# Antibody recognition of a DUF2285 domain-containing protein

The target, a DUF2285 domain-containing protein: MTRAEADALKWLFDHGGDGVFAGRDHQVLLARGETAPFMRSTWNALARLGRVEFYGKRRLRILQPERT

The starting Fv, numbered sequentially along each chain: VH: QVQLLESGGKLVKPGGSLRLSCAASGFTFSDYSMIWIRQAPGKGLEWISYISDSGSKIIYADSLMGRFTISRDNAKNSLYLQMNSLRTEDTAVYYCARGPRSQSPDPESDSNLRHWGQGTLVTVSS VL: DIVMTQSPLSLPVTPGEPASISCRSSQSLVYEGFMSLLEWYLQKPGQSPQLLIYLAKLRASGVPDRFSGSGSGTDFTLKISRVEAEDAGVYYCMQNQQPPLTFGGGTKVEIK

Predicted complex (target, then binder):
């Protein structure tokens, strides 16, 4: 996980762990009324790592970690 | 819609055996670990067993003392709990719950323990 | 095993008033520095438990924003800003740090 990915995960956690993509191209994540300062590609990478999931219409939320 | 339905709870005598079932629908059962949790009347929740998606990893609470066996049949979307040498302290409502998605990343998956069955009552009494 | 301790055991609440429930773990639940593997569940009368809060602070889908979780490490709190009649039931914390997964003893919230 890159530094940008870790920072994005912490940012979303600090903003309630749930956000919605907004704007014409749905590239900007909003959480608790604030614009996330991270690229869509950062959120896509977190999803591939199993740390967030896209769900519903244009929403993103933090996943509970797998227990091993 | 995710649904879990336990069955098989009944009155049994101490020393007896009973098999509980949990029928799953509305999701790909074989992708998820499964959990049994019980609640004695008027008491709190107790996690008792876990089984991975393939059934290759199984964990029991030490309090069971080897008397219970968890299993699953992915072709039948079913989870089982075989209970042997039953004691009065095993009297409880038994819940199945969908556990986290095992070992496979899936960004569309829900890994929280938010899906519980309605429970089945096991009463162990002479 | 990680021991989870809740207080109070019983919490009578007038509708519209706040409620606060405490949970303490015998070991740290910290995961990756800022998360804690702590969940809150509500069991309404005659129902199976439902997830309210995960990672100590995040609301599960469909949970009203009057519910909030706080705390990190070993000390955790669930708050209800204005209790409603439908909030009656037994609240449990659960640690998800290591097997066996363990629950607190429960806090019964009663509406007066």
């Amino acid at each position: 996980m890159t530094r940008a990915e870790a920072d994005a995960l912490k940012w979303l956690f600090d903003h309630g762990g749930d956000g919605v993509f907004a704007g014409r191209d749905h590239q900007v994540l909003l959480a608790r009324g604030e614009t996330a300062p991270f690229m869509r590609s950062t959120w896509n990478a977190l999803a591939r790592l199993g740390r967030v999931e896209f769900y519903g219409k244009r929403r993103l939320r933090i996943l509970q970690p797998e227990r091993t | 819609q995710v649904q879990l339905l336990e069955s098989g709870g009944k009155l049994v005598k101490p020393g007896g055996s009973l098999r509980l079932s949990c029928a799953a629908s509305g999701f790909t059962f074989s992708d998820y670990s499964m959990i049994w949790i019980r609640q004695a009347p008027g008491k709190g929740l107790e996690w008792i067993s876990y089984i991975s998606d393939s059934g290759s990893k199984i964990i029991y609470a030490d309090s069971l003392m080897g008397r219970f066996t968890i299993s699953r049949d992915n072709a039948k979307n079913s989870l089982y709990l075989q209970m042997n040498s039953l004691r009065t302290e095993d009297t409880a409502v038994y819940y199945c719950a969908r556990g986290p998605r095992s070992q496979s990343p899936d960004p569309e998956s829900d890994s929280n323990l938010r899906h519980w069955g309605q429970g089945t009552l096991v009463t162990v009494s002479s | 095993d990680i021991v989870m301790t809740q207080s109070p055991l019983s919490l009578p609440v007038t509708p519209g008033e706040p409620a606060s429930i405490s949970c303490r773990s015998s070991q740290s639940l910290v995961y990756e520095g800022f998360m804690s593997l702590l969940e809150w569940y509500l069991q309404k009368p005659g129902q199976s438990p439902q997830l309210l809060i995960y990672l100590a602070k995040l609301r599960a889908s469909g949970v009203p924003d009057r519910f909030s979780g706080s705390g990190s490490g070993t000390d955790f709190t669930l708050k209800i800003s204005r209790v409603e009649a439908e909030d009656a039931g037994v609240y449990y914390c659960m640690q998800n740090q290591q097997p066996p997964l363990t629950f607190g003893g429960g806090t019964k919230v009663e509406i007066k």

All structures and outcomes were computed predictions, not experimental measurements.

## The VL surface and CDR-H3

VL p.Tyr31Phe/p.Tyr54Phe seemed to leave predicted affinity intact, and the starting design remained the parent sequence. VL Phe31 still lay against target Pro65 and also reached Arg67. VL Phe54 kept its contact with target Gln64 but could not hydrogen-bond to the Ile62 backbone. With the rings retained, both hydroxyls appeared dispensable here.

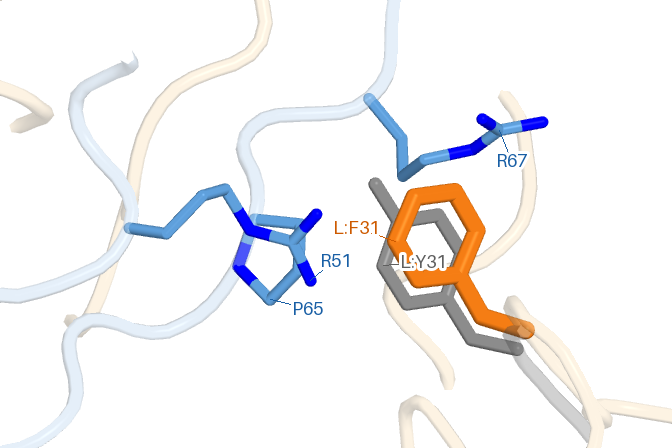
VL p.Tyr31Phe near target Arg51, Pro65 and Arg67, with the old side chain gray, the new one orange and target residues blue. Each close-up shows one of several predicted models, with close polar atoms joined by dashes; the text counts only contacts that most of the models share.

The VH p.Gln103Arg/VL p.Leu37Val variant was predicted to bind far more strongly and became the parent sequence. VH residue 103 lost its backbone hydrogen bond to target Glu66, while the shorter VL Val37 touched Gln64 instead of Pro65. VH Ser111 gained hydrogen bonds to target Gln64 and the Pro65 backbone. CDR-H3 may have settled more snugly, although neither swap was tested alone.

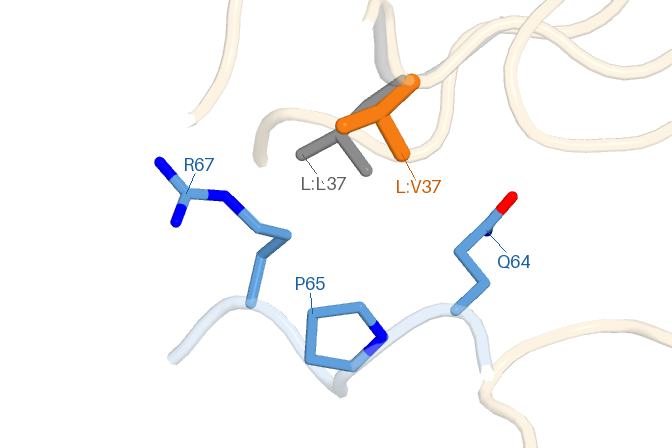
VL p.Leu37Val beside target Gln64, Pro65 and Arg67.

Variant VH p.Ser102Asp/p.Asn112Arg was classed as affinity-lowering in the predictions. VH Asp102 put a negative charge near target Glu66, which serine had only grazed. VH Arg112 gave up asparagine's hydrogen bond to target Gln64 and approached the positive Arg61. Either repulsion could have contributed.

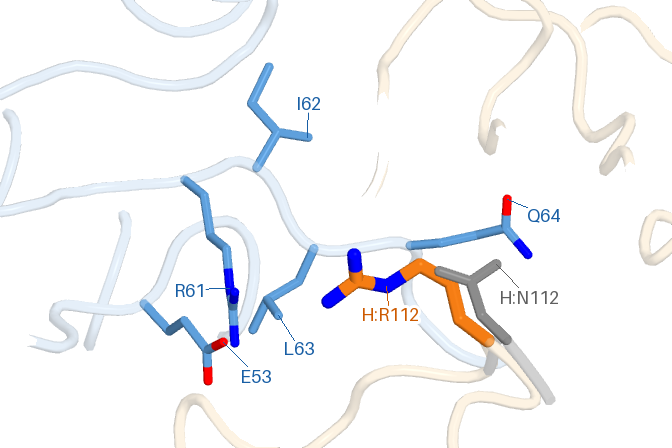
VH p.Asn112Arg with target Glu53, Arg61 and Gln64.

VL p.Tyr31Gly/p.Phe34Leu seemed to diminish predicted affinity sharply. No reliable binding pose emerged. In the parent sequence, VL Tyr31 had covered target Pro65 and Arg67, and VL Phe34 had rested on helical Leu9, Lys10 and Phe13. Removing both rings probably sacrificed too much nonpolar contact.

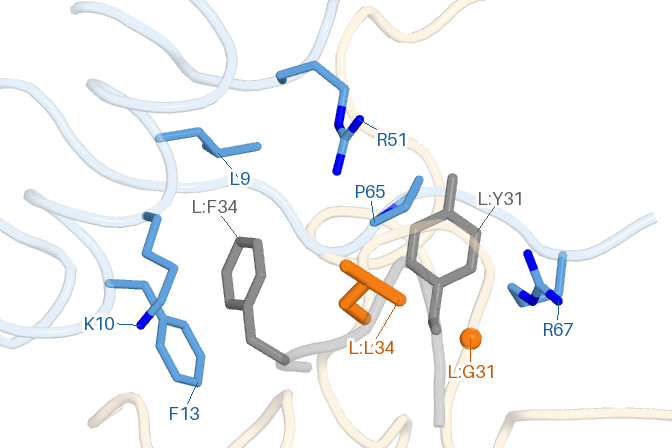
VL p.Tyr31Gly/p.Phe34Leu, superposed on the parent pose, near target Leu9, Lys10, Phe13, Pro65 and Arg67.

The VH p.Asn112Gln/VL p.Tyr54Arg variant was expected to bind less strongly than the parent sequence. VH Gln112 preserved the hydrogen bond to target Gln64. VL Arg54, in the framework, still bonded to the target Ile62 backbone but lost tyrosine's packing there, and VH Ser111 lost its bonds to the Gln64 backbone. Keeping the swapped residues' hydrogen bonds was apparently not enough.

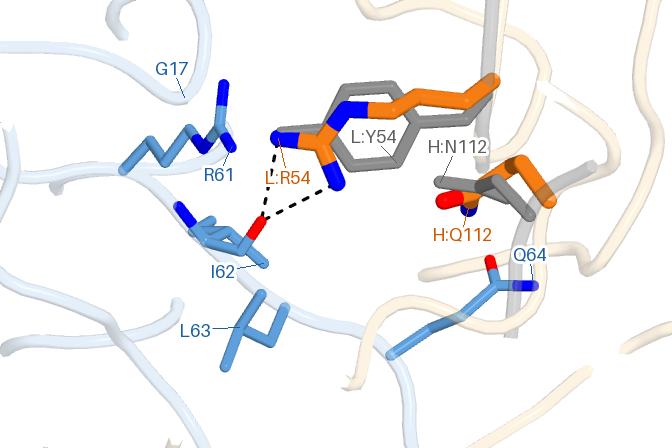
VH p.Asn112Gln/VL p.Tyr54Arg around target Arg61, Ile62 and Gln64.

## The CDR-H3 tip and neighbouring loops

Variant VH p.Pro107Val/VL p.Pro99Thr was predicted to be affinity-enhancing and became the parent sequence. VH Val107 brushed target Arg48, Leu49 and Gly50, where proline had made no lasting contact, and VL Thr99 turned a glancing contact with Thr68 into packing. VH Glu108 gained a backbone-to-backbone hydrogen bond with target Leu49 and contacts with Gly50 and Arg51. Relief of proline's backbone constraints may have let the loops reach these sites.

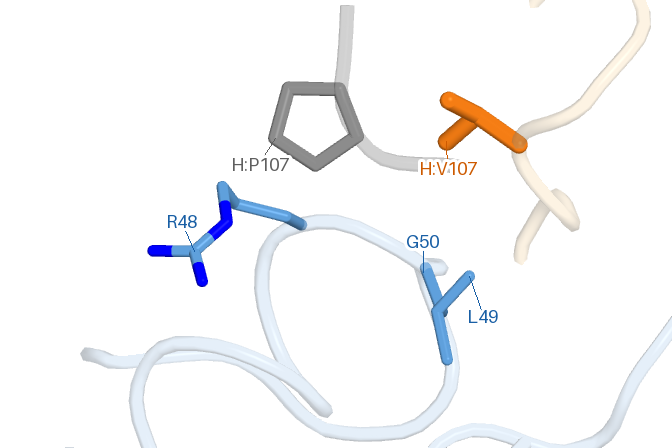
VH p.Pro107Val near target Arg48, Leu49 and Gly50, with the preceding binder superposed on the variant's pose.

VH p.Ser102Asp/p.Leu113Phe seemed to reduce modelled affinity greatly. Neither position touched the target consistently before or after, so the contacts offered no explanation. VH Asp102 had now appeared in two unfavorable variants, perhaps through an effect on loop shape.

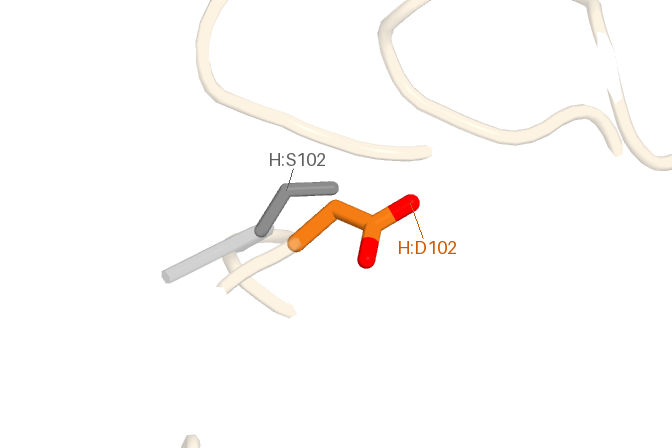
VH p.Ser102Asp, with no target residue close enough to show.

The VL p.Met35Phe/p.Leu55Ala variant was predicted to bind far less strongly. VL Phe35 extended methionine's contact with target Phe13 to Leu9, Ile62 and Pro65. VL Ala55 kept a backbone hydrogen bond to target Gln64 but lost leucine's packing, and VH Glu108 let go of Leu49, Gly50 and Arg51. The larger ring's extra contacts apparently did not compensate.

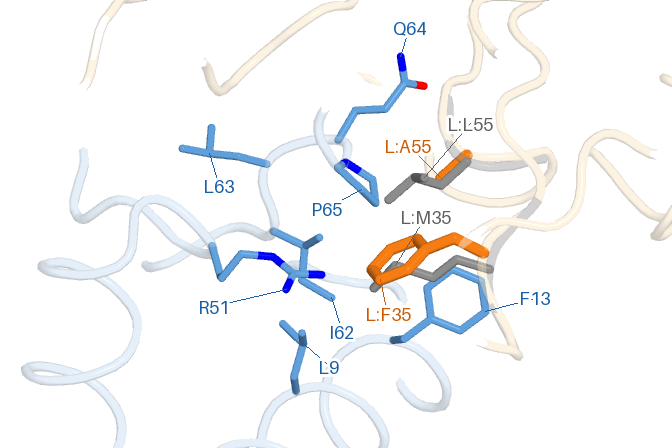
VL p.Met35Phe/p.Leu55Ala among target Leu9, Phe13, Ile62, Gln64 and Pro65.

Variant VH p.Tyr50Asn/VL p.Val37Ala was classed as strongly affinity-lowering in the model. VH residue 50 stayed peripheral, grazing target Thr68 instead of Glu66. VL Ala37 scarcely reached target Gln64 and Arg67, against which valine had packed, and VH Glu108 again lost its hold around Leu49. Alanine may have been too small to fill this space.

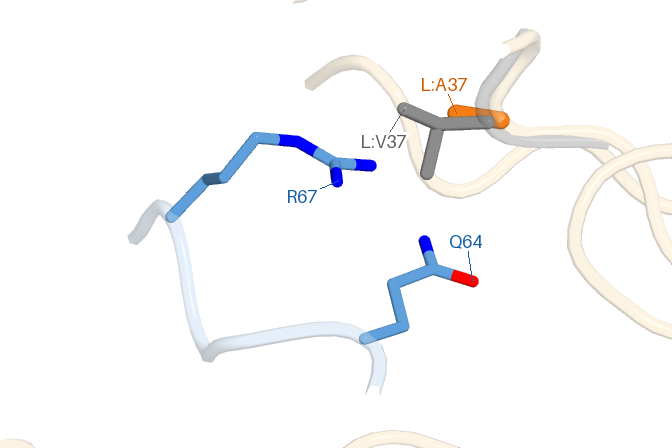
VL p.Val37Ala beside target Gln64 and Arg67.

## Around target Gln64 and Glu66

VL p.Glu39Leu/p.Tyr54Trp seemed to diminish computed affinity markedly. VL Leu39 could not replace glutamate's hydrogen bond to target Gln64 and hardly touched it. VL Trp54 packed against target Ile62 and Gln64 without tyrosine's hydrogen bond, and VH Glu108 left Leu49, Gly50 and Arg51. Since phenylalanine had been tolerated at VL 54, tryptophan's bulk or the loss of Glu39 seemed likelier causes than the missing hydroxyl.

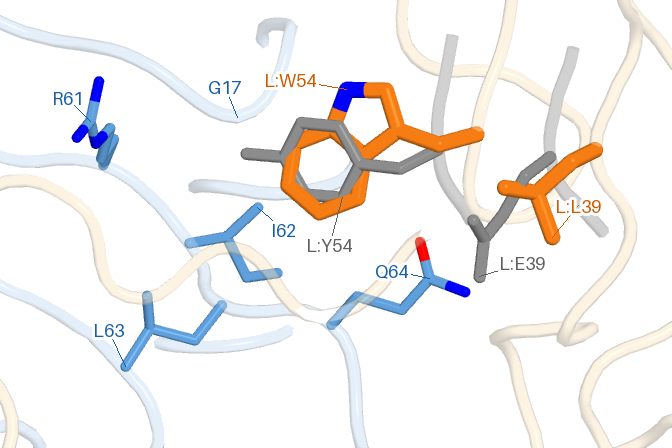
VL p.Glu39Leu/p.Tyr54Trp near target Ile62, Leu63 and Gln64.

The VH p.Glu108Asp/p.Asn112Ser variant was expected to bind less strongly than the parent sequence. VH Asp108 retained the backbone bond with target Leu49 and contact with Arg51, but lost Gly50 and Pro65. VH Ser112 touched target Gln64 without hydrogen-bonding to it. Both shorter side chains may have lacked reach.

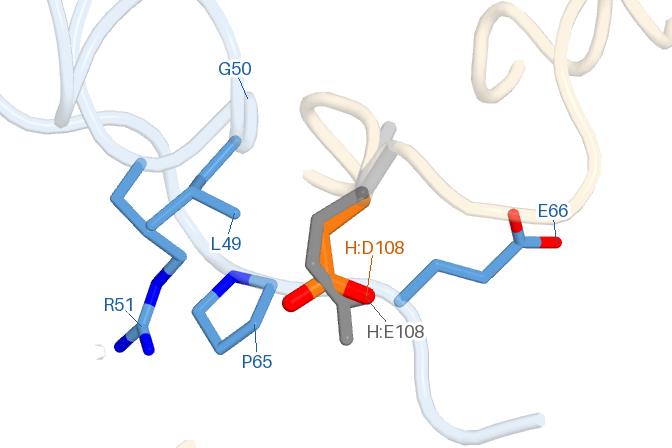
VH p.Glu108Asp with target Leu49, Gly50, Arg51 and Pro65.

Variant VH p.Asn112Val/VL p.Asn96Leu was predicted to be affinity-lowering. VH Val112 kept contact with target Gln64 but had no polar group to bond with it. VL residue 96 only skimmed target Gln64 and Arg67 in either form. Nonpolar replacements seemed to offer little in these polar surroundings.

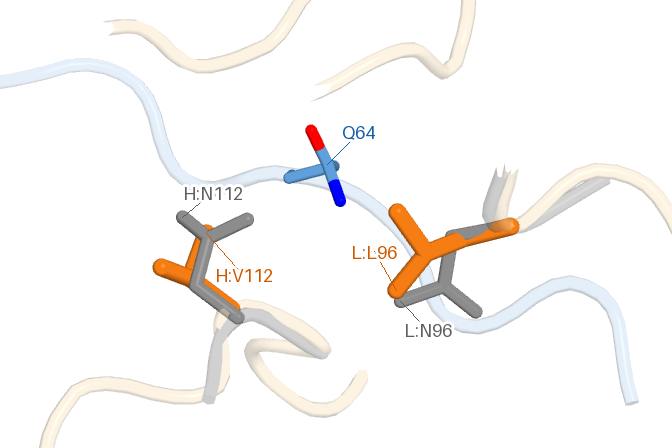
VH p.Asn112Val/VL p.Asn96Leu beside target Gln64.

VH p.Ser109Asn/VL p.Asn96Asp seemed to weaken predicted affinity substantially. VL Asp96 gained a hydrogen bond to target Gln64, but VH Asn109 merely rested against Glu66, where serine had paired backbone to backbone. VH Ser111 also lost a bond to the target Gln64 backbone, and VH Glu108 lost Gly50 and Arg51. These changes suggested that CDR-H3 had shifted.

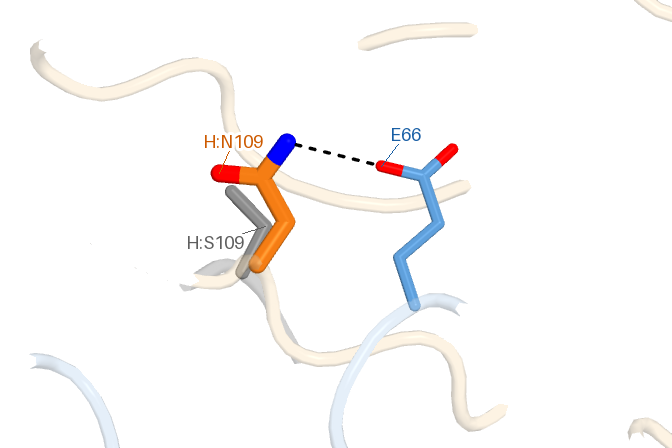
VH p.Ser109Asn next to target Glu66.

The VH p.Glu108Gln/VL p.Leu55Ala variant was modelled as binding less strongly. VH Gln108 kept the bond with target Leu49 and added one to the Glu66 backbone, but lost contact with Gly50 and Pro65, as well as a negative charge near Arg51. VL Ala55 again lost packing against target Gln64, and VL Gln97 lost its hydrogen bond to Arg67. The recurrence suggested that leucine's bulk mattered, though no variant isolated it.

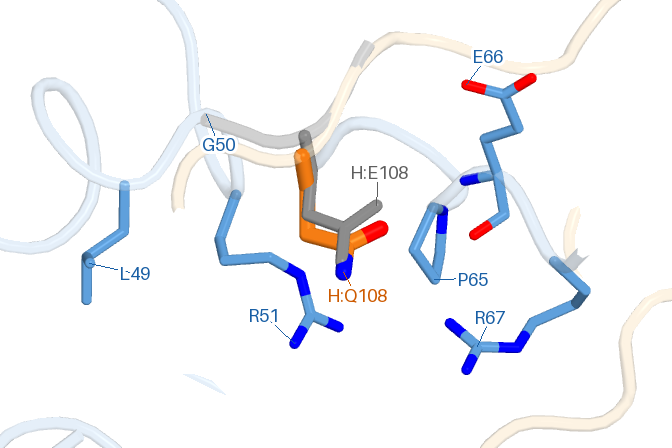
VH p.Glu108Gln among target Leu49, Arg51, Pro65 and Glu66.

Variant VH p.Ser111Arg/VL p.Ser61Gly was classed as affinity-lowering in the predictions. VH Arg111 kept a bond to the target Pro65 backbone and touched Arg67, but lost all of serine's hydrogen bonds with Gln64. VL Gly61 lost the bond to target Arg61, and VH Glu108 its bond with Leu49. Arginine was probably too large for the close approach that serine allowed.

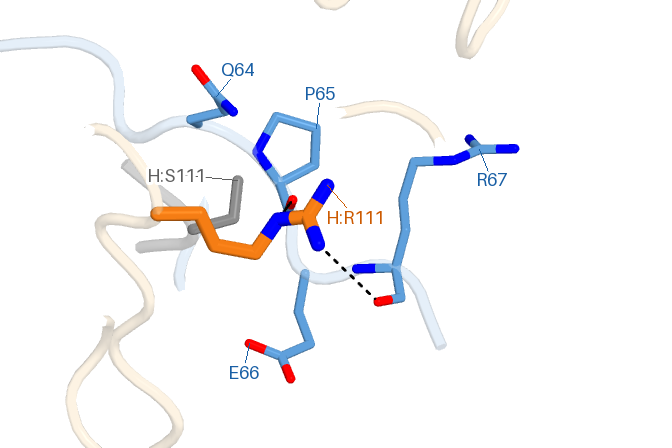
VH p.Ser111Arg along target Gln64, Pro65, Glu66 and Arg67.

VH p.Asn112Arg/VL p.Thr99Arg seemed to enhance predicted affinity and was carried forward. VL Arg99 kept threonine's packing against target Thr68, added a hydrogen bond to it and formed a salt bridge with Glu66. VH Arg112 again lost the hydrogen bond to target Gln64 and lay near Arg61, but this time formed a salt bridge with Glu53. Its earlier, unfavorable appearance had involved another parent sequence and partner swap, so its own contribution remained uncertain.

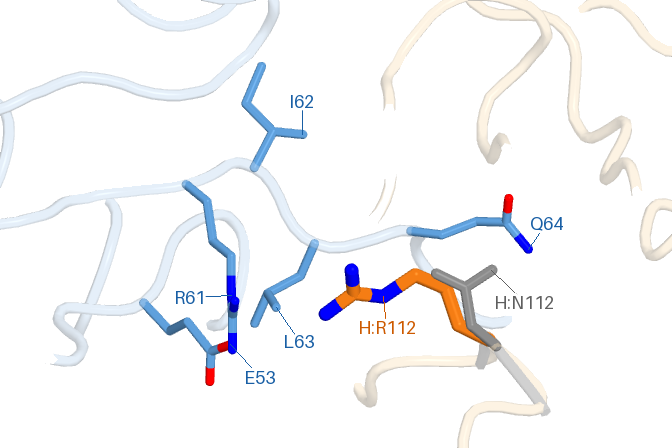
VH p.Asn112Arg with target Glu53, Arg61 and Gln64.

## The interface as a whole

The best design carried VH p.Gln103Arg/p.Pro107Val/p.Asn112Arg and VL p.Leu37Val/p.Pro99Arg. It had a confidently modelled interface and was predicted to bind far more strongly than the starting Fv.

Its sequence: VH: QVQLLESGGKLVKPGGSLRLSCAASGFTFSDYSMIWIRQAPGKGLEWISYISDSGSKIIYADSLMGRFTISRDNAKNSLYLQMNSLRTEDTAVYYCARGPRSRSPDVESDSRLRHWGQGTLVTVSS VL: DIVMTQSPLSLPVTPGEPASISCRSSQSLVYEGFMSVLEWYLQKPGQSPQLLIYLAKLRASGVPDRFSGSGSGTDFTLKISRVEAEDAGVYYCMQNQQRPLTFGGGTKVEIK

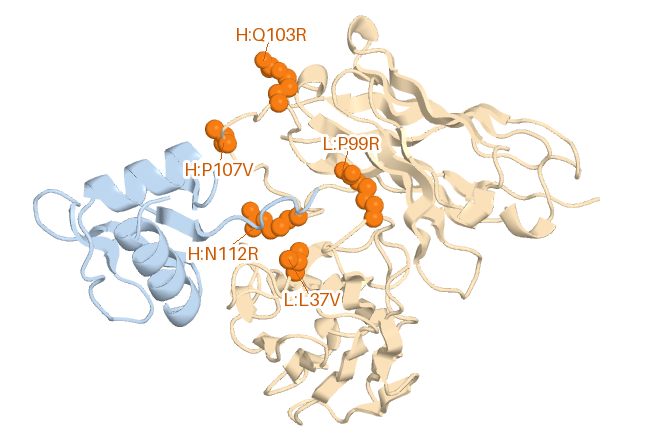
The final complex, with the target pale blue, the binder pale orange and side chains differing from the start as orange spheres.

The predictions favored a close fit along target Gln64 to Thr68. Small serines at VH 109 and 111 paired with its backbone, VL Glu39 hydrogen-bonded to Gln64, and VL Val37 and Leu55 supplied nonpolar packing. Tyrosine or phenylalanine suited VL 31, over target Pro65 and Arg67, and VL 54, beside Gln64. VL Phe34, Met35 and Leu58 covered target Phe13, while VH Glu108 held the Leu49 to Arg51 segment. Arginines at VH 112 and VL 99 together complemented target Glu53 and Glu66.

Although every swap was tested in a pair, the predictions argued against stripping the CDR-L1 rings, shrinking VL 37 or 55 to alanine, enlarging VH 109 or 111, and placing aspartate at VH 102. They also disfavored leucine at VL 39, arginine or tryptophan at VL 54, and new contacts gained at the expense of CDR-H3's backbone pairing with the target.